# Shaping a small binder around a strand and helix

The target is an NAD(P)-binding domain-containing protein from the bacterium Hymenobacter, possibly one domain of a longer chain. Proteins of this family typically hold a dinucleotide cofactor.

Target sequence: MKIGIIGTGPVGGSLAKNLAALGHQVKVTNTRQPTELARKAQELGASPATLPDVVQDVDLVFIAVPFKVLAEFPKDLFRSLPPR

The binder is a 65-residue miniprotein.

Starting binder sequence: MLVYSKKTGNFYTLEMRKRKGKKPYAEIYDPNGKLIFEVPDSDESYILLDAAIAIDVYEEVVLNQ

Predicted complex (target, then binder):
């Protein structure tokens, strides 16, 4: 299973770590601190991704950020489907 | 917490519930607010993993039928 996780806080980070430890492909993004994302992803056993990339080529996306952060996302982030 | 499925385009709501003296459990709601699954009491991280599996199974078995 391929999993995208938006947010590397306590909830999203713990989820990413556990999913990766079980052998799932996990991508994580952090919309607030992109320069530290690669280090954080490595600690979790997950792959760093941009916000648009974290929702591509995955089966599920977990949205582990407060609603006010979610409101700042591009309006079409989840409505962008793979090419027809 | 919201969980988005790329297969169906559905957003699911995952509600973590905590009770005194018990490990948390979770409820999963479909886009219409209907409860489709309760994840049994377990560690918080495993609840989230089980929720992901339950959504995938629900979409494969219930919705894909």
């Amino acid at each position: 299973m391929k999993i995208g996780i938006i947010g590397t806080g306590p909830v999203g980070g713990s989820l990413a770590k556990n999913l990766a430890a079980l052998g799932h492909q996990v991508k994580v993004t952090n919309t607030r601190q992109p320069t530290e994302l690669a280090r954080k992803a490595q600690e979790l056993g997950a792959s760093p991704a941009t916000l648009p990339d974290v929702v591509q080529d995955v089966d599920l996306v977990f949205i582990a950020v407060p609603f006010k952060v979610l409101a700042e996302f591009p309006k079409d982030l989840f409505r962008s489907l793979p090419p027809r | 917490m919201l969980v988005y499925s790329k297969k169906t385009g559905n957003f699911y709501t995952l509600e973590m519930r905590k009770r005194k003296g018990k490990k948390p459990y979770a409820e999963i709601y479909d886009p219409n607010g209907k409860l489709i699954f309760e994840v049994p009491d377990s560690d918080e991280s495993y609840i989230l993993l089980d929720a992901a599996i339950a959504i995938d199974v629900y979409e494969e078995v219930v919705l894909n039928q």

Every structure and every shift in binding described here was computed; none was measured.

The binder approaches a largely greasy site. Its first strand pairs with a target strand, backbone to backbone, with binder Leu2 opposite the target's Ile63 and binder Tyr4 opposite Val61. Binder Phe11, on the second strand, covers the target's Ile63 and Phe78. The binder's helix lies over the target's Leu15, Asn18, Leu19, Leu22 and Phe62. Between these regions, binder Lys6 sits in a loop near the target's Val55, Val58 and Asp59.

Each step tests one or two substitutions on the incumbent, the best design so far, which at first is the starting binder.

## The first strand and the helix face

Step 1 tried Tyr46→Phe. If it is engineered into this binder, the target is predicted to find it an essentially unchanged partner, so the incumbent stayed. Residue 46 lies on the helix, where tyrosine made only slight contact with the target's Asn18. Phenylalanine did the same, so the lost hydroxyl probably had little work to do there.

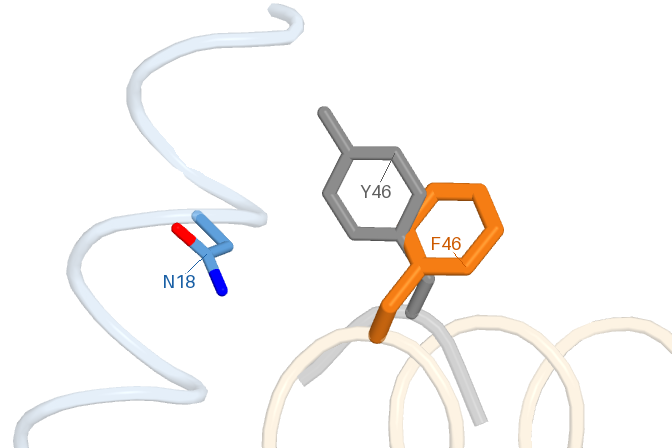
Tyr46→Phe on the binder's helix, near the target's Asn18; the old side chain is gray, the new one orange and the target's residues blue. Only one of the repeated predictions is pictured each time, with dashes for its possible hydrogen bonds; the text goes by what most predictions agree on, which may be fewer bonds.

Step 2 paired Leu2→Met with Ala52→Asp. What the pair produces, where the target is concerned, is predicted to be far weaker binding, and the incumbent was kept. Leu2 had covered the target's Ile63, and Ala52, on the helix, had rested on Phe62. The variant had no reliable modelled placement, so its contacts cannot be compared. A charged aspartate suits greasy Phe62 poorly, which may have contributed, but the two changes were not separated.

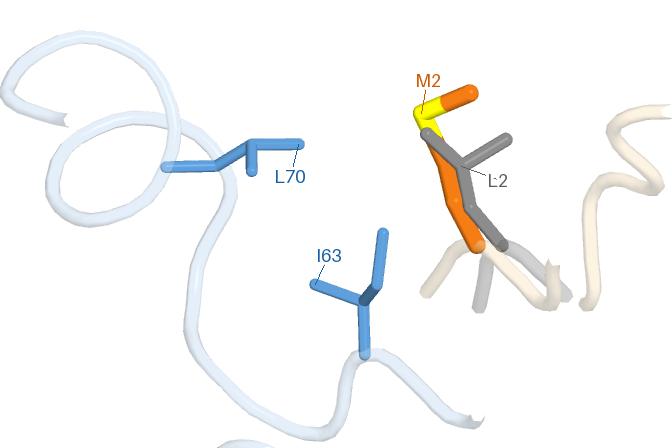
Leu2→Met on the first strand, with the target's Ile63 and Leu70.

Step 3 tried Tyr4→Phe. Mutant: Tyr4→Phe; predicted classification: affinity-neutral. The incumbent stayed. Tyrosine's side chain had hydrogen-bonded to the backbone of the target's Phe78, and that bond went. The strand pairing with Val61 and the packing on Val61 and Phe78 remained, which may be why so little changed.

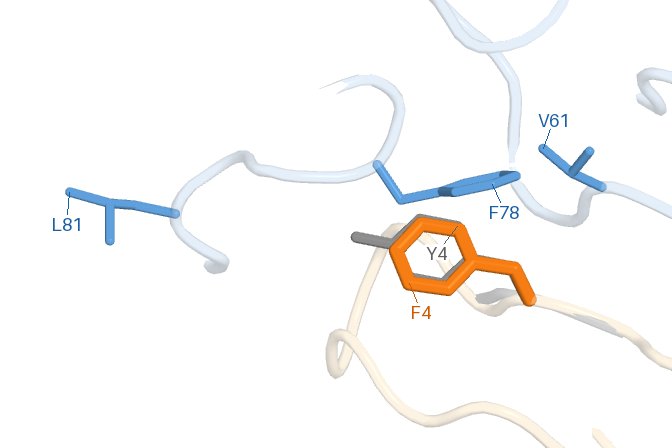
Tyr4→Phe on the first strand, beside the target's Val61, Phe78 and Leu81.

Step 4 combined Met1→Tyr and Leu2→Tyr. Scoring the pair suggests much poorer binding to the target, and the incumbent held. Met1 had lightly touched the target's Val11, Phe62, Ile63 and Ala64, while Leu2 packed on Ile63. No trustworthy arrangement was predicted for the variant. Two bulkier, more polar side chains may be hard to fit here, though neither was tested alone.

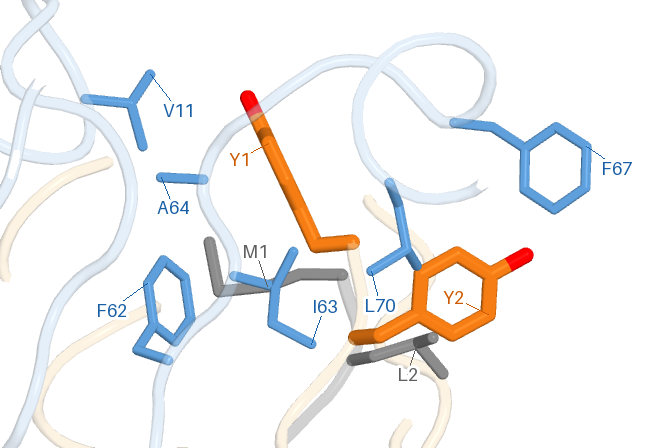
Met1→Tyr and Leu2→Tyr at the start of the first strand, around the target's Phe62, Ile63 and Ala64.

Step 5 joined Tyr4→Phe to Ile55→Leu. The double variant is thought to leave this binder about as able to bind the target, so it was not carried forward. Phe4 again lost the hydrogen bond to Phe78's backbone but kept its packing and added Leu81. On the helix, residue 55 grazed the target's Leu60 as either isoleucine or leucine, two greasy side chains of similar size.

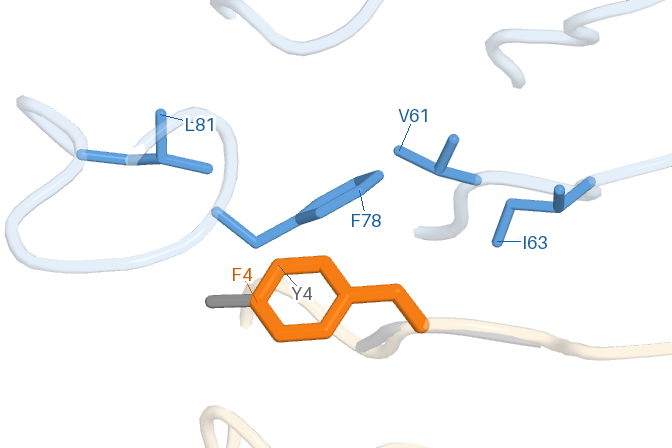
Tyr4→Phe, shown with the target's Val61, Ile63, Phe78 and Leu81.

Step 6 paired Met1→Phe with Phe11→Leu. Note re this pair: predicted to weaken affinity for the target severely. The incumbent remained. Phe11 had covered the target's Ile63 and Phe78; the variant's position on the target could not be modelled with confidence. Leucine lacks the aromatic ring, a plausible loss beside Phe78, but the change at Met1 may share the blame.

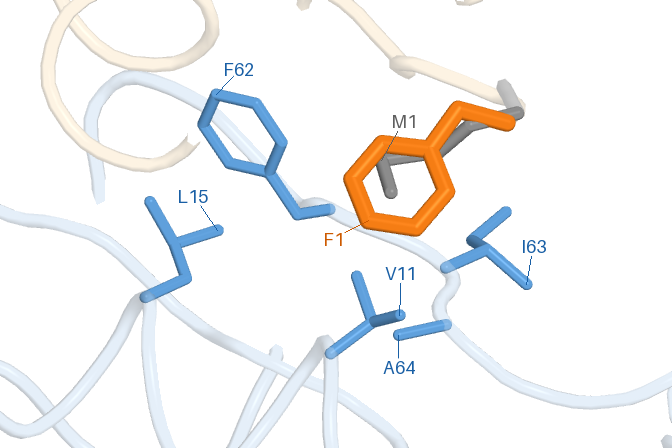
Met1→Phe on the first strand, near the target's Val11, Leu15, Phe62, Ile63 and Ala64.

## The loop after the first strand

Step 7 combined Lys6→Pro with Tyr46→Phe. If the two are engineered into this binder, the target is predicted to find it a tighter partner, and this design became the incumbent. Lys6 had bonded to the target's Val55 and Asp59 and packed on Val58 and Asp59. Pro6 gave all that up, and its backbone instead hydrogen-bonded to Arg79. Lys7's backbone and Tyr4's side chain also bonded to Arg79, and Leu2 reached Pro83. Ser45 lost its bond to Asn18, and Phe46 no longer made steady contact. Since Tyr46→Phe alone had changed little, the gain may owe more to proline and the new contacts with the 79–83 loop, though the pair could act jointly.

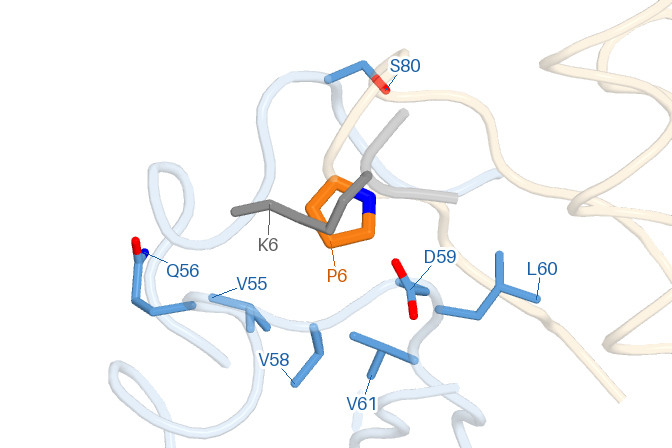
Lys6→Pro in the binder's loop, near the target's Val55, Val58, Asp59 and Val61.

Step 8 tried Leu2→Val. What it produces, where the target is concerned, is predicted to be weaker binding, so the incumbent stayed. Valine kept the strand pairing and the packing on Ile63 but lost Pro83. The bonds from Tyr4, Pro6 and Lys7 to Arg79 disappeared too. Valine's shorter side chain probably covers less of this greasy patch.

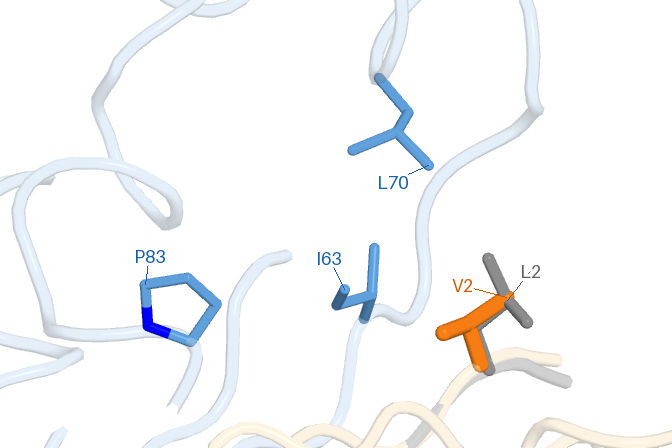
Leu2→Val on the first strand, with the target's Ile63, Leu70 and Pro83.

## The helix, from its tail to its middle

Step 9 tried Glu60→Lys. Mutant: Glu60→Lys; predicted classification: affinity-enhancing. It became the incumbent. Residue 60 lies towards the end of the helix and made no steady contact with the target before or after. The substitution reverses a charge, but the contacts do not explain the gain.

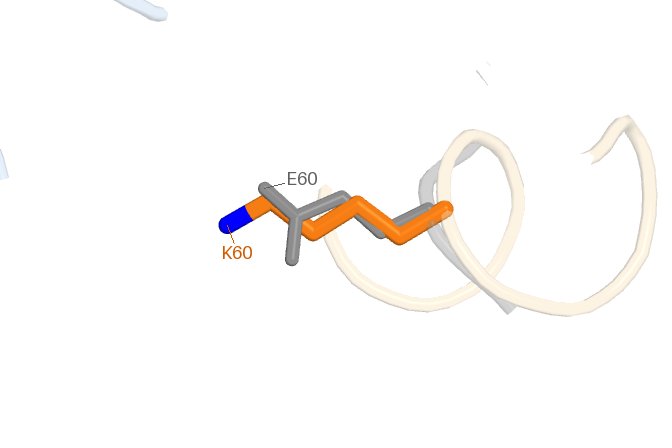
Glu60→Lys on the binder's helix, with no target residue close enough to be drawn.

Step 10 paired Leu14→Ile with Ala52→Arg. Scoring the pair suggests far poorer binding to the target, and the incumbent held. Residue 14, on the second strand, brushed the target's Phe62 in both forms. Ala52 had packed on the target's Met1 and Phe62; Arg52 kept Met1 but exchanged Phe62 for Leu60. Leu2 lost Pro83, and the bonds from Tyr4 and Pro6 to Arg79 went. A large charged side chain is a doubtful match for this greasy spot, though the pair was not separated.

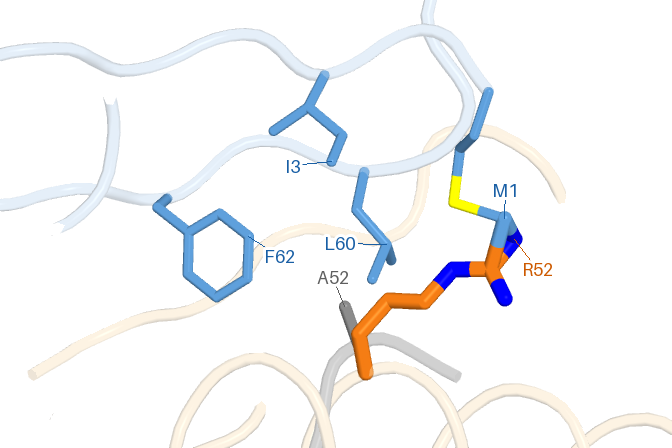
Ala52→Arg on the helix, among the target's Met1, Ile3, Leu60 and Phe62.

Step 11 combined Phe11→His with Ala52→Val. The double variant is thought to leave this binder less able to bind the target, so the incumbent stayed. Phe11 had by now spread over the target's Ile63, Phe78, Leu81, Pro82 and Pro83; His11 kept only Pro83. Val52 gained packing on Ile3 and Leu15, yet the pair still fell behind. Histidine's more polar ring probably suits this greasy pocket less well, but Val52's share is unknown.

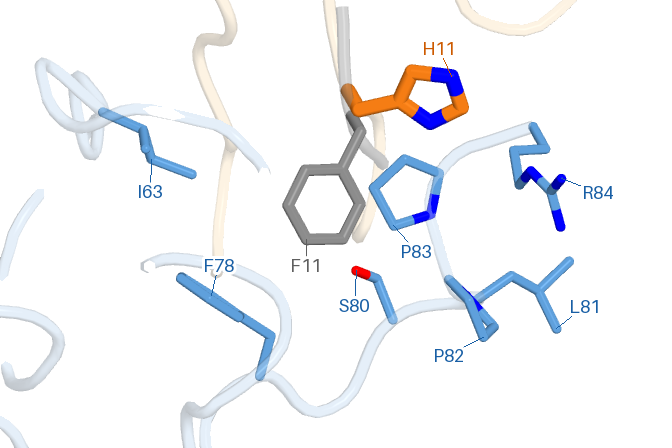
Phe11→His on the second strand, facing the target's Ile63, Phe78, Leu81, Pro82 and Pro83.

Step 12 paired Pro40→Glu with Leu49→Val. Note re this pair: predicted to improve affinity for the target. It became the incumbent. Residue 40, on the fourth strand, had no steady target contact in either form. On the helix, Leu49 had packed on the target's Leu19 and His24, and the smaller Val49 kept only Leu19. Elsewhere, Met1 gained packing on Ala64 and Phe46 on Asn18. These contacts do not show which substitution helped.

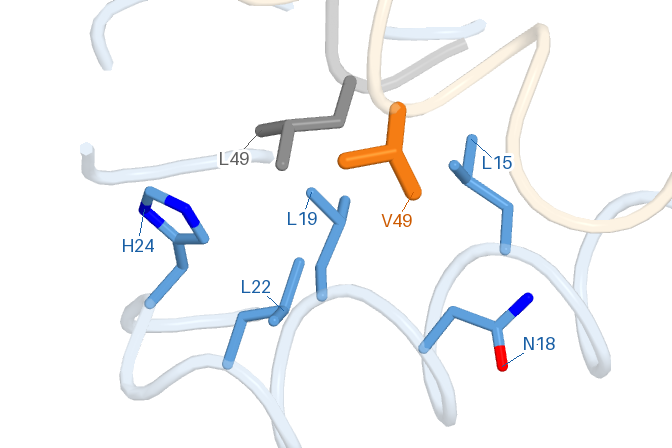
Leu49→Val on the helix, near the target's Leu15, Leu19, Leu22 and His24.

## The strand and loop beside Arg79

Step 13 combined Leu2→Val with Lys7→Tyr. If both are engineered into this binder, the target is predicted to find it a much looser partner; the incumbent stayed. Val2 again lost Pro83. Tyr7 lost the backbone bond to Arg79 and only skimmed Pro83. Pro6 and Gly9 also lost backbone bonds, to Arg79 and Ser80. Valine's smaller size probably hurts again, but Tyr7's part cannot be isolated.

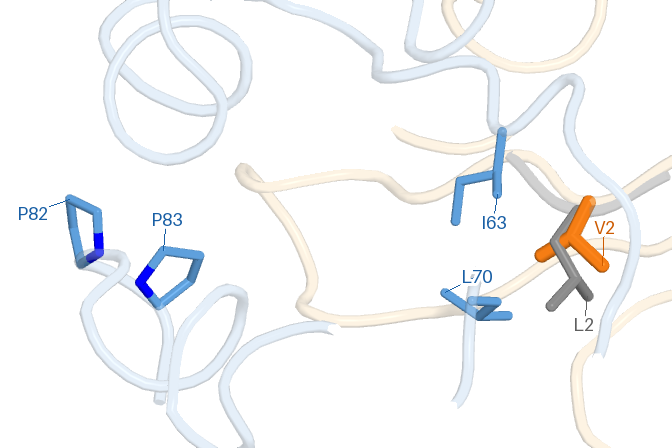
Leu2→Val on the first strand, with the target's Ile63, Leu70, Pro82 and Pro83.

Step 14 returned to Tyr4→Phe, now on a changed background. What it produces, where the target is concerned, is predicted to be weaker binding, and the incumbent held. Tyr4's side chain had been bonded to Arg79's backbone. Phe4 gained Leu81 but lost that bond, while Pro6 and Lys7 lost theirs to Arg79 and Leu2 lost Pro83. The hydroxyl seems to matter more in this background than in the starting one.

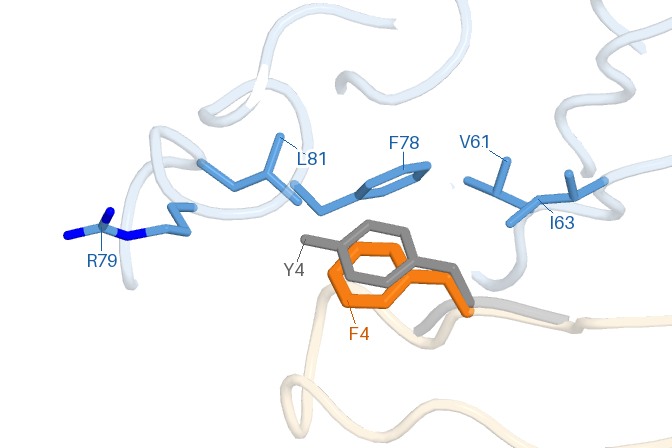
Tyr4→Phe on the first strand, beside the target's Val61, Phe78, Arg79 and Leu81.

## The helix again, and the second strand

Step 15 tried Ser42→Pro. Mutant: Ser42→Pro; predicted classification: affinity-neutral. The incumbent stayed. Residue 42 sits in a loop and made no steady contact with the target in either form, which fits the flat result.

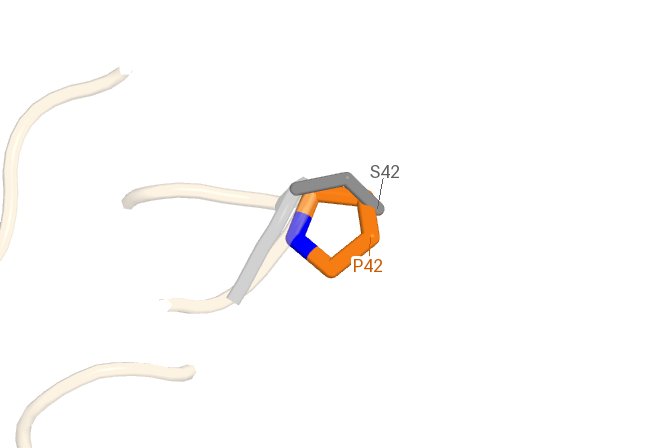
Ser42→Pro in a binder loop, with no target residue close enough to be drawn.

Step 16 paired Val49→Pro with Asn64→Gly. Scoring the pair suggests roughly unchanged binding to the target, so it was not adopted. Val49 had packed on the target's Leu19; Pro49 touched Leu15, Leu19 and Leu22, while Phe46 lost Asn18. Residue 64, near the chain's end, had no steady contact either way. The gains and losses may have offset each other.

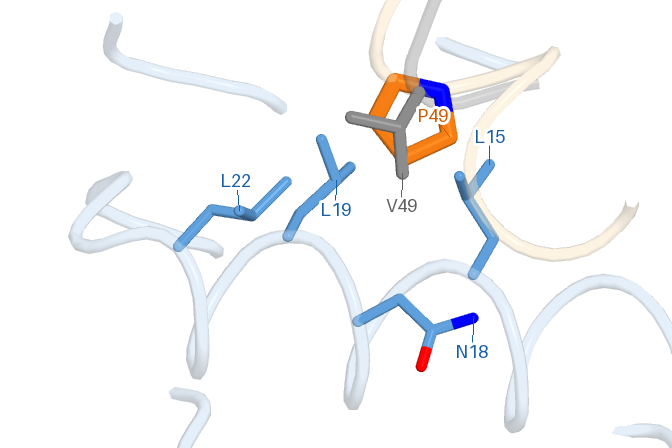
Val49→Pro on the helix, with the target's Leu15, Asn18, Leu19 and Leu22.

Step 17 tried Leu48→Phe. The variant is thought to leave this binder less able to bind the target, and the incumbent held. Leu48 had packed on the target's Leu15. Phe48 added Val11 and Phe62, and Val49 gained Leu22, so contact grew while predicted binding fell. The bulkier ring may fit less comfortably, though the contacts do not show it.

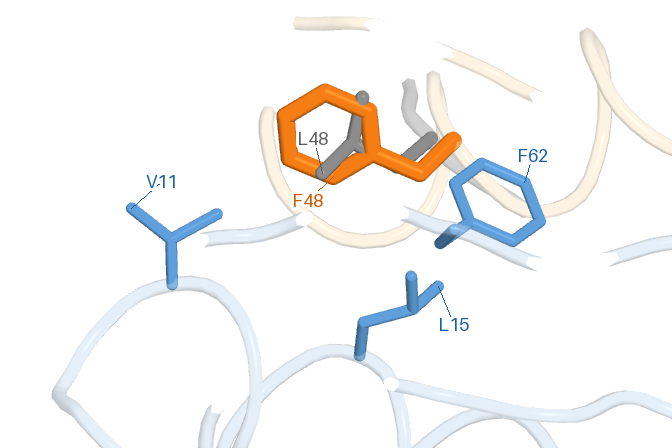
Leu48→Phe on the helix, against the target's Val11, Leu15 and Phe62.

Step 18 combined Ser5→Arg with Phe11→Val. Note re this pair: predicted to weaken affinity for the target markedly. The incumbent stayed. Arg5's side chain bonded to Asp59's backbone and packed on Leu60, but Val11 lost every steady contact Phe11 had made. Met1 also lost Ala64, Leu2 lost Pro83 and Pro6 lost Arg79. Losing the large aromatic side chain probably mattered, though Arg5 was not tested alone.

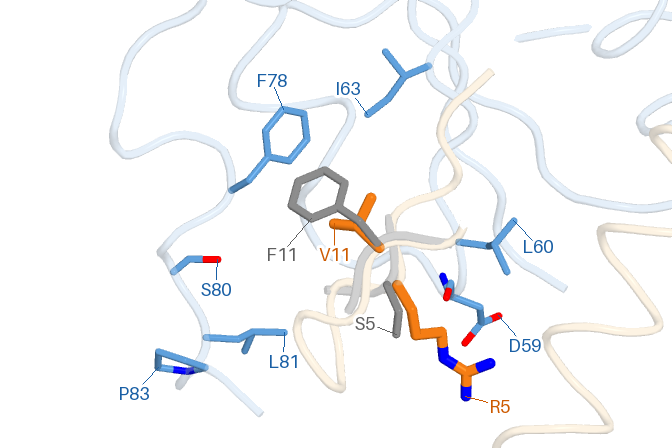
Ser5→Arg and Phe11→Val, with the target's Asp59, Leu60, Ile63, Phe78, Leu81 and Pro83.

The overall best is the design adopted at Step 12. It carries Lys6→Pro, Tyr46→Phe, Glu60→Lys, Pro40→Glu and Leu49→Val, and is predicted to bind far better than the starting binder.

Final binder sequence: MLVYSPKTGNFYTLEMRKRKGKKPYAEIYDPNGKLIFEVEDSDESFILVDAAIAIDVYEKVVLNQ

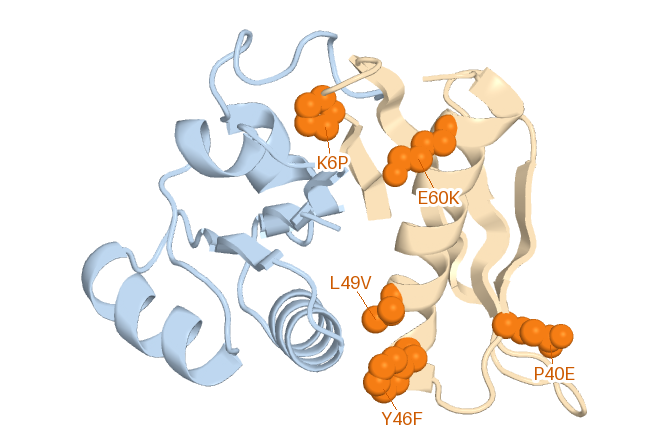
The whole final complex, with the target pale blue, the binder pale orange and the side chains that differ from the start shown as orange spheres.

## What this target wants from a binder

The predictions favor a greasy first strand paired with the target's strand 60–63. Position 2 wants leucine: valine was predicted to be weaker on its own, and methionine and tyrosine fared badly in pairs. Position 4 wants an aromatic residue, and tyrosine over phenylalanine once its side chain can bond to Arg79's backbone.

Position 11 appears to want phenylalanine, spread over Ile63, Phe78 and the 81–83 loop. Leucine, histidine and valine all lost ground there, though always alongside another change. In the neighbouring loop, proline at position 6 accompanied a gain and new backbone bonds to Arg79.

On the helix, position 48 favors leucine over phenylalanine, and position 52 seems to want a small, uncharged residue such as alanine, though its variants were never tested alone. Position 49 tolerates modest greasy side chains against Leu19.

The main things to avoid are charge near Phe62, shorter side chains at position 2, and the assumption that more contact means tighter binding. The predicted gain from lysine at position 60, far from any steady contact, remains unexplained.